Designing a minibinder against a bacterial RNA polymerase

The target is RNA polymerase from a Crocinitomicaceae bacterium, possibly a single domain of it.

Target sequence: MTQTKKSKDFTHVQKAQQDPRFFGYLYEKYFDQIFIFILKKVNDEDKAGEICSKVFLKAMLNIKKYVDMGYPFSSWLYKIASNETYKFFREENKVQEVEIQEKDAFVLLEDLNKNDHEENVQKLILCIEKLNDKQSELIELRFFEKLSFNEIGEQLGISSGNAKIRLYRAVDALKKQFEIL

Starting binder sequence: MSEEEIEIAEGVLEALFEIFRSIKNSGLSEKRKKRRLKVLAKIFVLLLKFIIENADDDDDDDDDDD

In silico complex, binder last:
């Protein structure tokens, strides 16, 4: 049962739950609040950006699980932010990690914005084609042909576990190419 | 990843492109745009790694090449 009066973000949250493309309003509305909240805890803009990206990714992946049970959407976001900040501090004491190369991804996203959708897809394809042939094939099969790892394994004559490991390496190589296009 | 998880991840990927366009076309200051776009780029990379690391492996025995 919804409340007798709508929560602050009810309509936008409901739309985003049905179609993630409507999450943009929530991202824009809450970005500064969440970023500043994290920044005050870590006192490092790059670390805050890293944690903030995990917060919003988790929010987008799990927004269908949000239920207005006396918690406004903002409180749900802050709970995710607190949890991710705590995880970051815990893992910082045991540094064994993969860094996200924001510059490479930012250049690619900026190029996508300058061009229409079709041209942006072509630039992403060009980045993939700069990988070696085996790596580009794996990315193509997984993300464009949408094959499962079992199907990729059968097609390439390798195990599904091997296909997963090889694809992980191909994604790392793709991250290195983002800056050039 | 299950079929449902793949569909969710694809939806989020499309959302990232729409958010990118919305920010670039917004009336925000350049500083605010840049910070948001940097985080959005990190989200994109994290999503790709999430897809790979949580891929659906019904069979993860890898005897075929050995």

Every structure and binding effect described here is a computed prediction, and none has been measured.

What does R36W do to the starting design? Arg36, on the binder's second helix, forms salt bridges with the target's Glu28 and Asp32, rests against Tyr27 and Phe31, and makes a backbone hydrogen bond with Tyr27. The variant ranks far lower and is dropped. It cannot be placed reliably on the target, probably because tryptophan brings a rigid ring and no charge to an acidic patch.

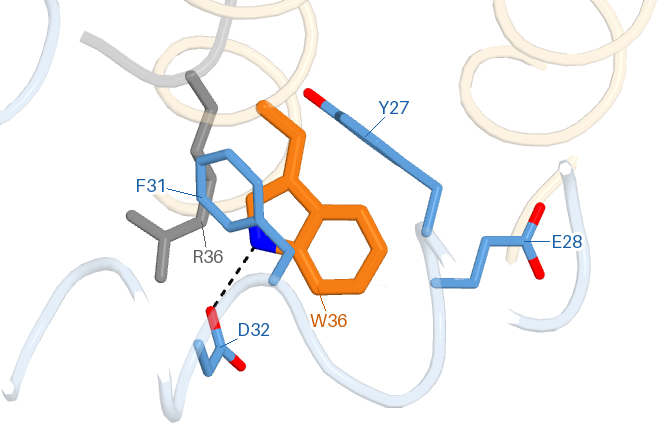
R36W, with the old side chain in gray, the new one in orange and the target's Tyr27, Glu28, Phe31 and Asp32 in blue. Only one of the repeated predictions is pictured each time, with dashes for its possible hydrogen bonds; the text goes by what most predictions agree on, which may be fewer bonds.

How does A15E fare? Ala15, on the binder's first helix, sits against the target's Pro20. Predicted affinity decreases sharply, and the starting design stays. No dependable binding arrangement emerges, which suggests that a longer, charged side chain fits poorly in this close nonpolar contact.

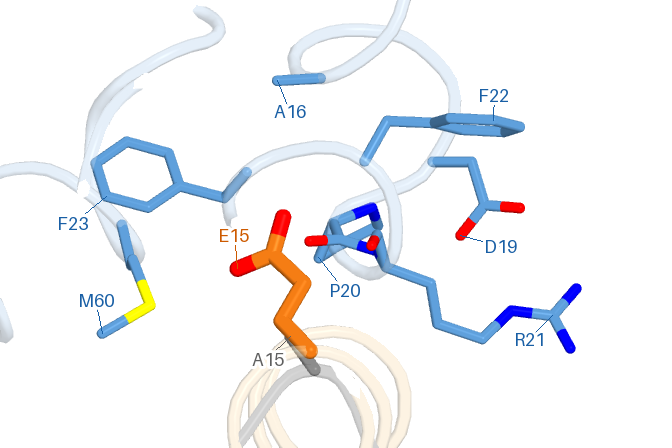
A15E, laid onto the earlier design's pose, near the target's Asp19, Pro20, Arg21 and Met60.

What happens with K38R? Lys38, on the binder's second helix, has no consistent partner on the target. The substitution comes out ahead in the prediction, and this variant becomes the working design. Arg38 reaches the target's Val121, and the binder settles into a different position. Arginine's longer reach and broad, flat end may let it meet a surface that lysine misses.

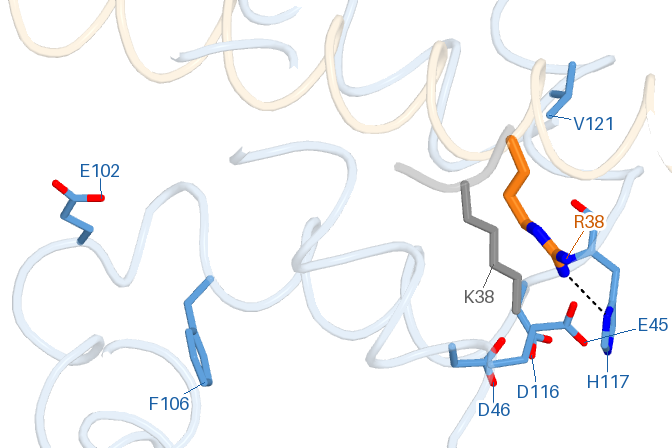
K38R among the target's Glu45, Asp46, Glu102 and Val121.

What is the effect of R36I? In the working design, the binder's Arg36 still pairs with the target's Glu28 and Asp32 and contacts Tyr27 and Phe31. The variant underperforms badly in silico and is set aside. Its placement is uncertain, as with tryptophan. Since these side chains differ greatly in size, the missing positive charge is the likelier common cause.

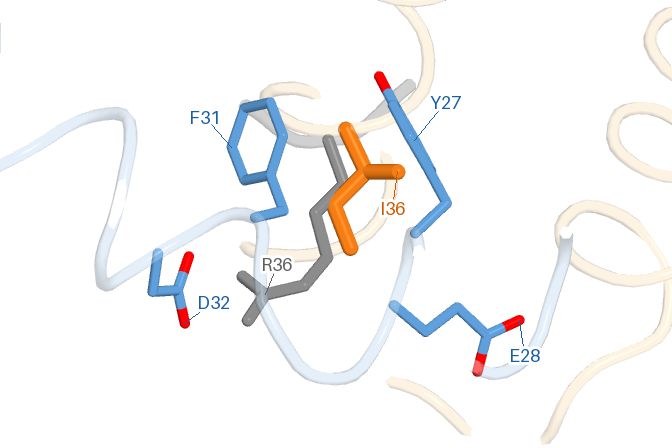
R36I beside the target's Tyr27, Glu28, Phe31 and Asp32.

How does L37N compare? Leu37, on the binder's second helix, leans on the target's Val121. This substitution ranks lower and is not kept. Asn37 only grazes the target's Leu109, and the binder moves, bringing its Phe50 to the target's Leu61 while its Glu10 leaves Phe143. A polar amide is probably a poor replacement for leucine against a hydrophobic neighbor.

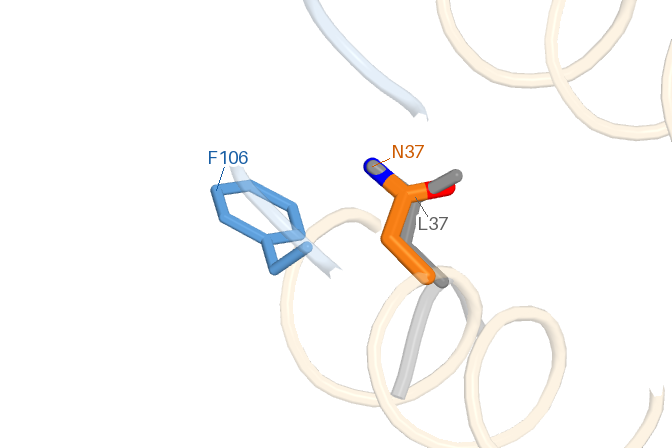
L37N near the target's Phe106, with the old binder laid onto the new pose.

What comes of R35E+I43V+L47M+K49M? Along the binder's second helix, Arg35 pairs with the target's Glu45 and lies against Phe31 and Phe35. Binder Ile43 touches the target's Tyr27, Ser53 and Leu57, binder Leu47 also meets Leu57, and binder Lys49 pairs with Glu102 beside Leu109. The set is predicted to destabilize the complex severely and is discarded. No trustworthy arrangement results. Putting a negative charge near the target's Glu45 is a plausible cause, but no substitution is isolated.

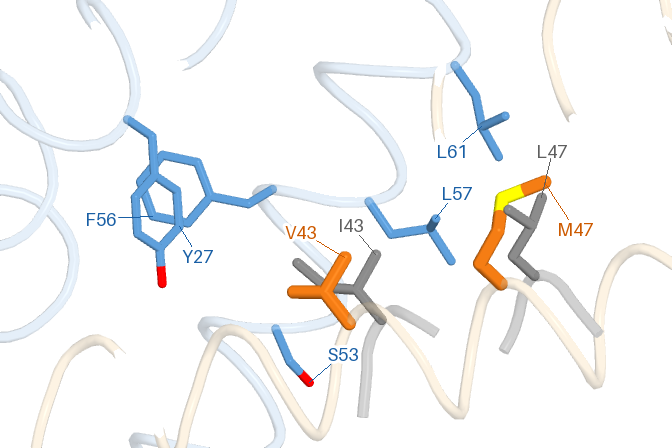
I43V and L47M with the target's Tyr27, Ser53, Phe56, Leu57 and Leu61.

Where does L16F+R36K+V39Y+D60N land? The binder's Leu16 touches the target's Met60, and its Arg36 holds Glu28 and Asp32. Its Val39 nestles among the target's Phe31, Phe35, Cys52 and Ser53, while its Asp60 pairs with Lys164. The variant comes out far behind in the prediction, leaving the working design unchanged. Again the binder has no reliable placement. Tyrosine may overfill the valine's pocket, so this trial cannot tell whether lysine alone could stand in for Arg36.

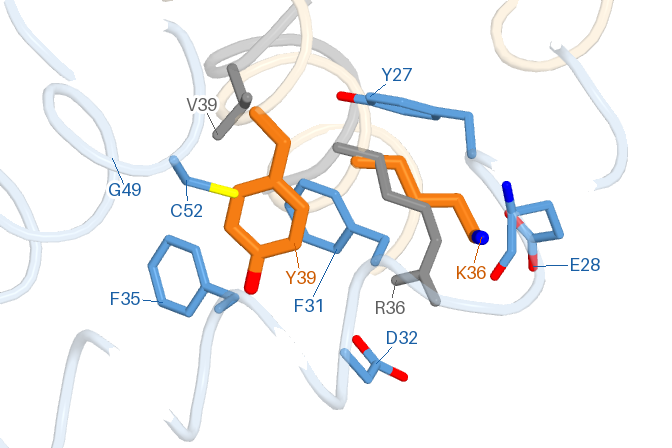
V39Y and R36K, laid onto the earlier design's pose, near the target's Glu28, Phe31, Asp32, Phe35 and Cys52.

What about E18Y+R36M+A55M+D62T? The binder's Glu18 lies against the target's Arg21, and its Arg36 bridges Glu28 and Asp32. Its Ala55 skims the target's Arg142 and Tyr168, and its Asp62 has no regular partner. Predicted affinity decreases greatly, and the set is dropped. Binder Tyr18 keeps Arg21, Thr62 stays free, and Met55 reaches the target's Arg142, Phe143, Phe149 and Leu167. Binder Met36 retains the backbone hydrogen bond and nearby packing but forms no salt bridges, and Val39 loses the target's Phe35. The lost charge pairs may outweigh the added packing, in line with the single substitutions at position 36.

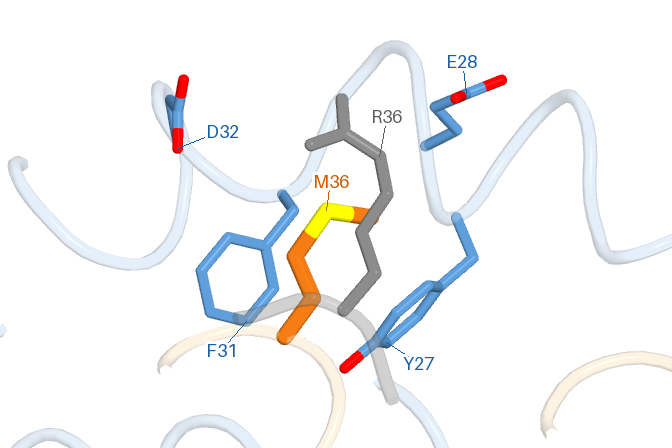
R36M with the target's Tyr27, Glu28, Phe31 and Asp32.

What does K49R change? The binder's Lys49 forms a salt bridge with the target's Glu102 and touches Leu109. The variant ranks about level with the working design, which stays. Arg49 holds no lasting contact, while the binder's Leu48 picks up the target's Val171. Either the salt bridge contributes little or the new contact offsets its loss.

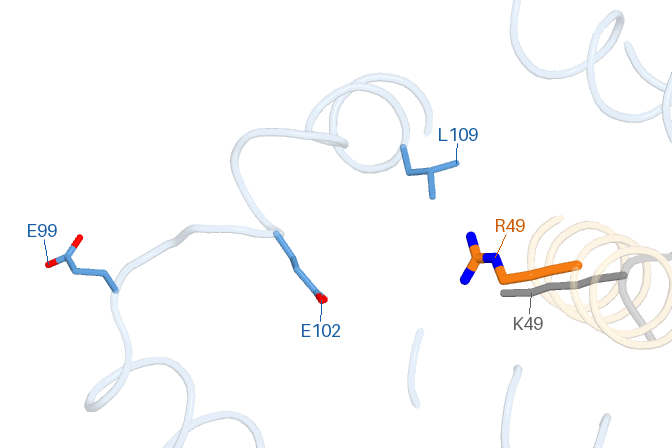
K49R near the target's Glu99, Glu102 and Leu109.

How does R32K+K42L+I43M+F50W perform? On the binder's second helix, Arg32 pairs with the target's Asp32, and Lys42 lies over Gly49 and Ser53. Binder Ile43 meets the target's Tyr27, Ser53 and Leu57, and binder Phe50 has no stable contact. The combination outperforms the working design in silico and takes its place. Lys32 keeps the salt bridge, Leu42 stays on Ser53, Met43 touches Ser53, Phe56 and Leu57, and Trp50 reaches Leu61. The binder also repositions, adding contacts from its Ala15 to the target's Arg21 and from its Ile52 to Leu167. Fuller coverage of this largely hydrophobic target helix may explain the gain, though no one substitution can be credited.

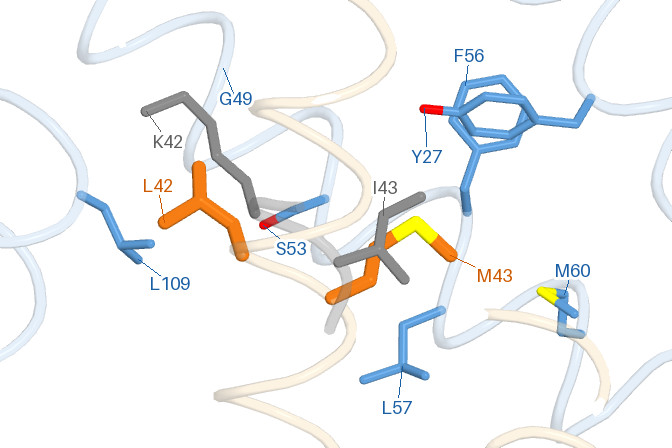
I43M and K42L against the target's Tyr27, Gly49, Ser53, Phe56 and Leu57.

What follows from V39N? The binder's Val39 is now surrounded by the target's Tyr27, Phe31, Phe35, Cys52 and Ser53. The variant ranks much lower and is not carried forward. Asn39 makes hydrogen bonds to Tyr27 and Ser53 but loses Phe35 and Cys52. The binder's Arg36 also lets go of the target's Glu28, its Glu18 of Arg21 and its Leu48 of Phe143. The new bonds apparently cannot repay the cost of burying a polar group in a mostly nonpolar pocket.

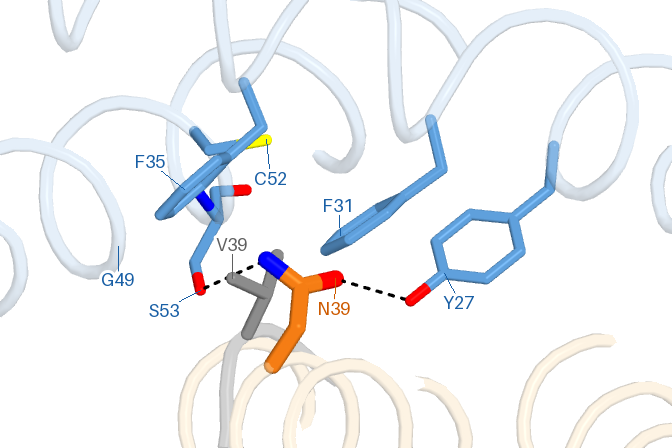
V39N among the target's Tyr27, Phe31, Phe35, Cys52 and Ser53.

What does L16T+L28I+K34T+A41G bring? The binder's Leu16 touches the target's Met60, its loop residue Leu28 touches Glu28, its Lys34 touches Asn113, and its Ala41 brushes Leu109. Together the substitutions are predicted to destabilize the complex strongly, and none is kept. Thr16 loses its partner, the other new residues make only glancing contacts, and the binder shifts, its Leu42 leaving the target's Ser53. Shorter side chains and a helix-loosening glycine could both contribute.

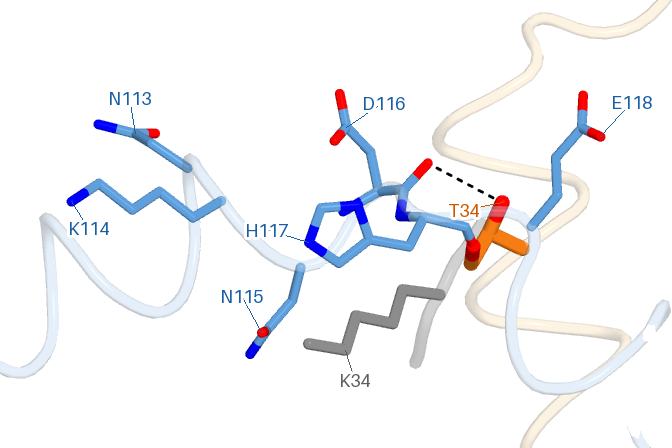
K34T near the target's Asn113, Asn115, His117 and Glu118.

How does E18M turn out? Glu18, on the binder's first helix, rests against the target's Arg21. Predicted affinity is essentially unchanged, so the working design stands. Met18 keeps that contact, suggesting that it depends more on packing than on charge. Elsewhere, the binder's Ile23 gains the target's Glu28, and its Glu10 loses a salt bridge with Arg142.

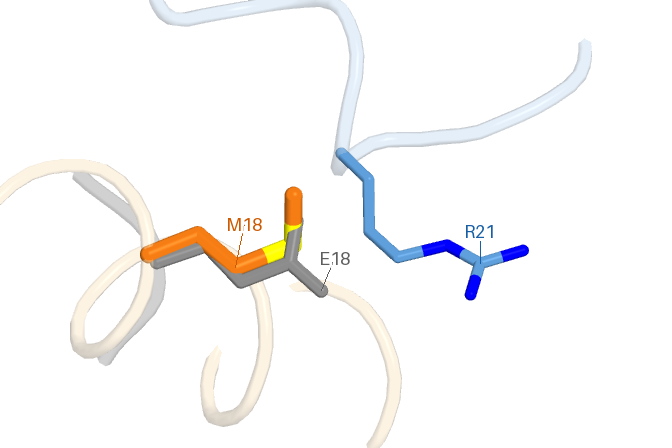
E18M beside the target's Arg21.

What is the result of L46D? The binder's Leu46 lies across the target's Ser53 and Lys54. The substitution comes out behind in the prediction and is dropped. Asp46 of the binder makes only faint contact with Lys54 and Leu57, and the binder moves, bringing its Leu42 to the target's Glu50. Aspartate forms no salt bridge with the nearby lysine and probably gives up useful nonpolar contact.

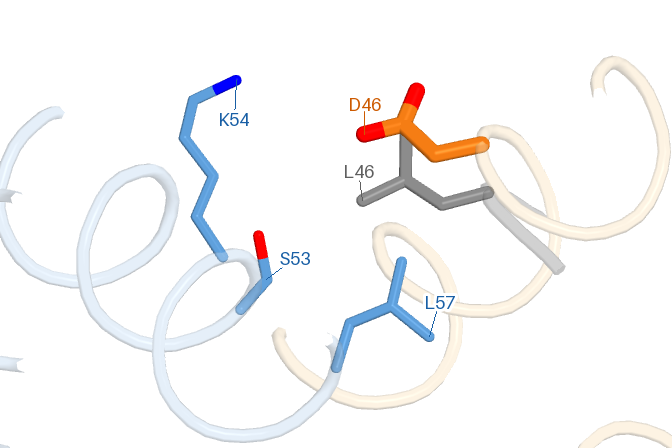
L46D with the target's Ser53, Lys54 and Leu57.

How does F17L+R38E+F44I+L47I rank? The binder's Phe17 touches the target's Ile128 and Phe144, and its Arg38 now forms a salt bridge with the target's Asp46. Its Phe44 meets Leu124, and its Leu47 meets Leu57. This variant underperforms by a wide margin in silico and is discarded. In a shifted complex, binder Leu17 keeps only Phe144, Glu38 loses the salt bridge and Ile44 loses its partner, although Ile47 adds Leu61. Charge reversal and the loss of aromatic bulk are both likely costs, but they cannot be separated.

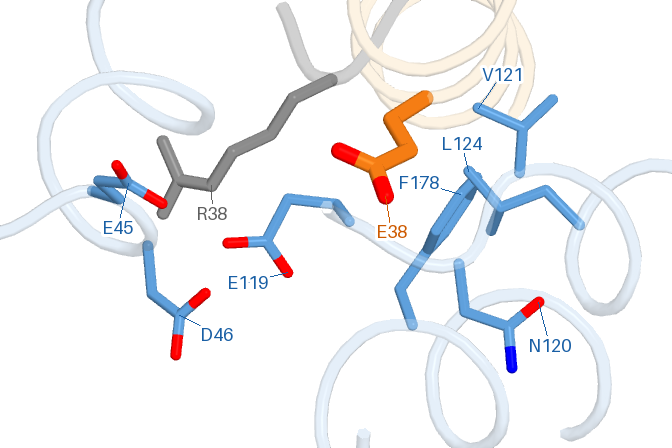
R38E near the target's Glu45, Asp46, Asn120 and Val121.

What happens with I8L? Ile8, early in the binder's first helix, contacts the target's Leu61. The prediction puts the two designs about even, and Ile8 is retained. Leu8 makes the same contact, as might be expected of a similar hydrophobic residue. The binder's Met43 gains the target's Tyr27, while its Val12, Leu40 and Leu48 lose contacts, with little net effect.

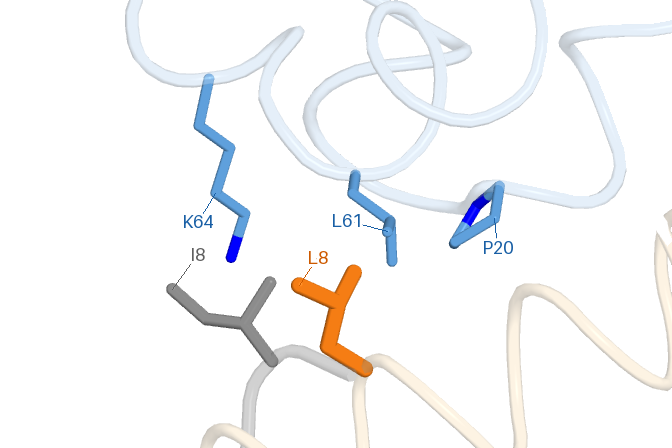
I8L near the target's Pro20, Leu61 and Lys64.

What does L28F+E30Q+K31R+R35V do? In the binder's loop, Leu28 touches the target's Glu28 and Glu30 grazes Asp116. Binder Lys31 has no settled partner, while binder Arg35 pairs with the target's Glu45 and lies against Phe31 and Phe35. Predicted affinity decreases, and the working design stays. Binder Phe28 and Val35 keep the earlier packing, Gln30 hydrogen bonds to the target's Glu118, and Arg31 takes over Glu45. However, the binder's Lys32 loses the target's Asp32 and its Leu40 loses Tyr27. Those losses may outweigh the gains, though the responsible substitution is unclear.

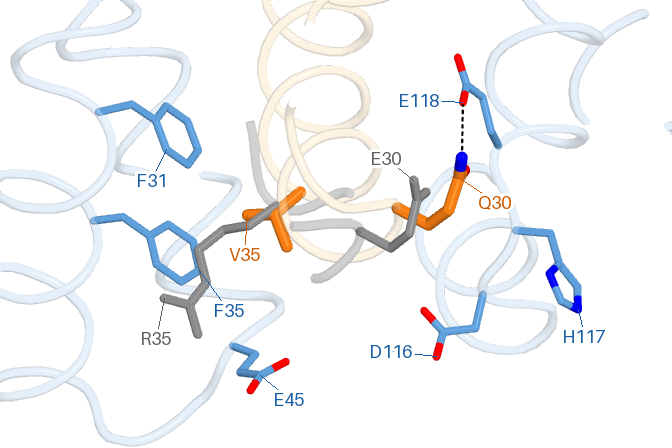
R35V and E30Q with the target's Phe31, Phe35, Glu45, Asp116 and Glu118.

The best design overall carries R32K+K38R+K42L+I43M+F50W. It ranks far higher than the starting design, and its interface is predicted with confidence.

Final binder sequence: MSEEEIEIAEGVLEALFEIFRSIKNSGLSEKKKKRRLRVLALMFVLLLKWIIENADDDDDDDDDDD

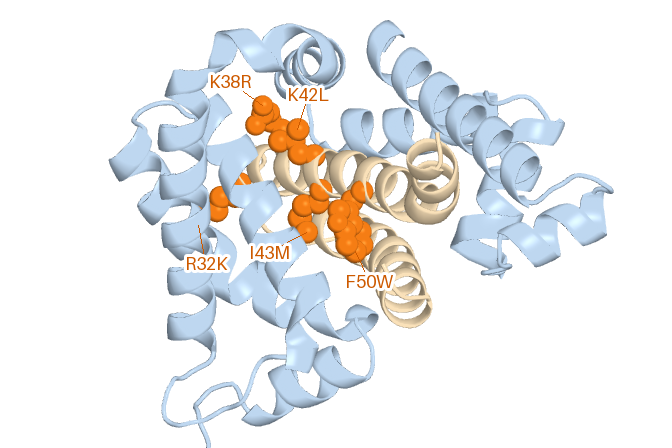
The final complex, with the target in pale blue, the binder in pale orange and the side chains that differ from the start as orange spheres.

So what does this target want from a binder? The predictions favor positive side chains facing its acidic residues. The clearest case is binder Arg36 against the target's Glu28 and Asp32. Arginine also beats lysine at binder position 38, where it ends up paired with Asp46, and binder Lys32 and Arg35 meet the target's Asp32 and Glu45.

Beside these charges, the predictions favor close nonpolar packing: compact valine at binder position 39, small alanine at 15, and leucine at 37 and 46. Binder Leu42, Met43 and Trp50 along the target's Ser53 to Leu61 are supported as part of a group, and binder Leu16, Phe17 and Phe44 may matter too, though they are changed only in combinations. Binder positions 8, 18 and 49 tolerate the single substitutions tried. The changes to avoid, by these predictions, are removing the charge at 36 and putting polar or acidic residues at 15, 37, 39 or 46, even where they offer new hydrogen bonds.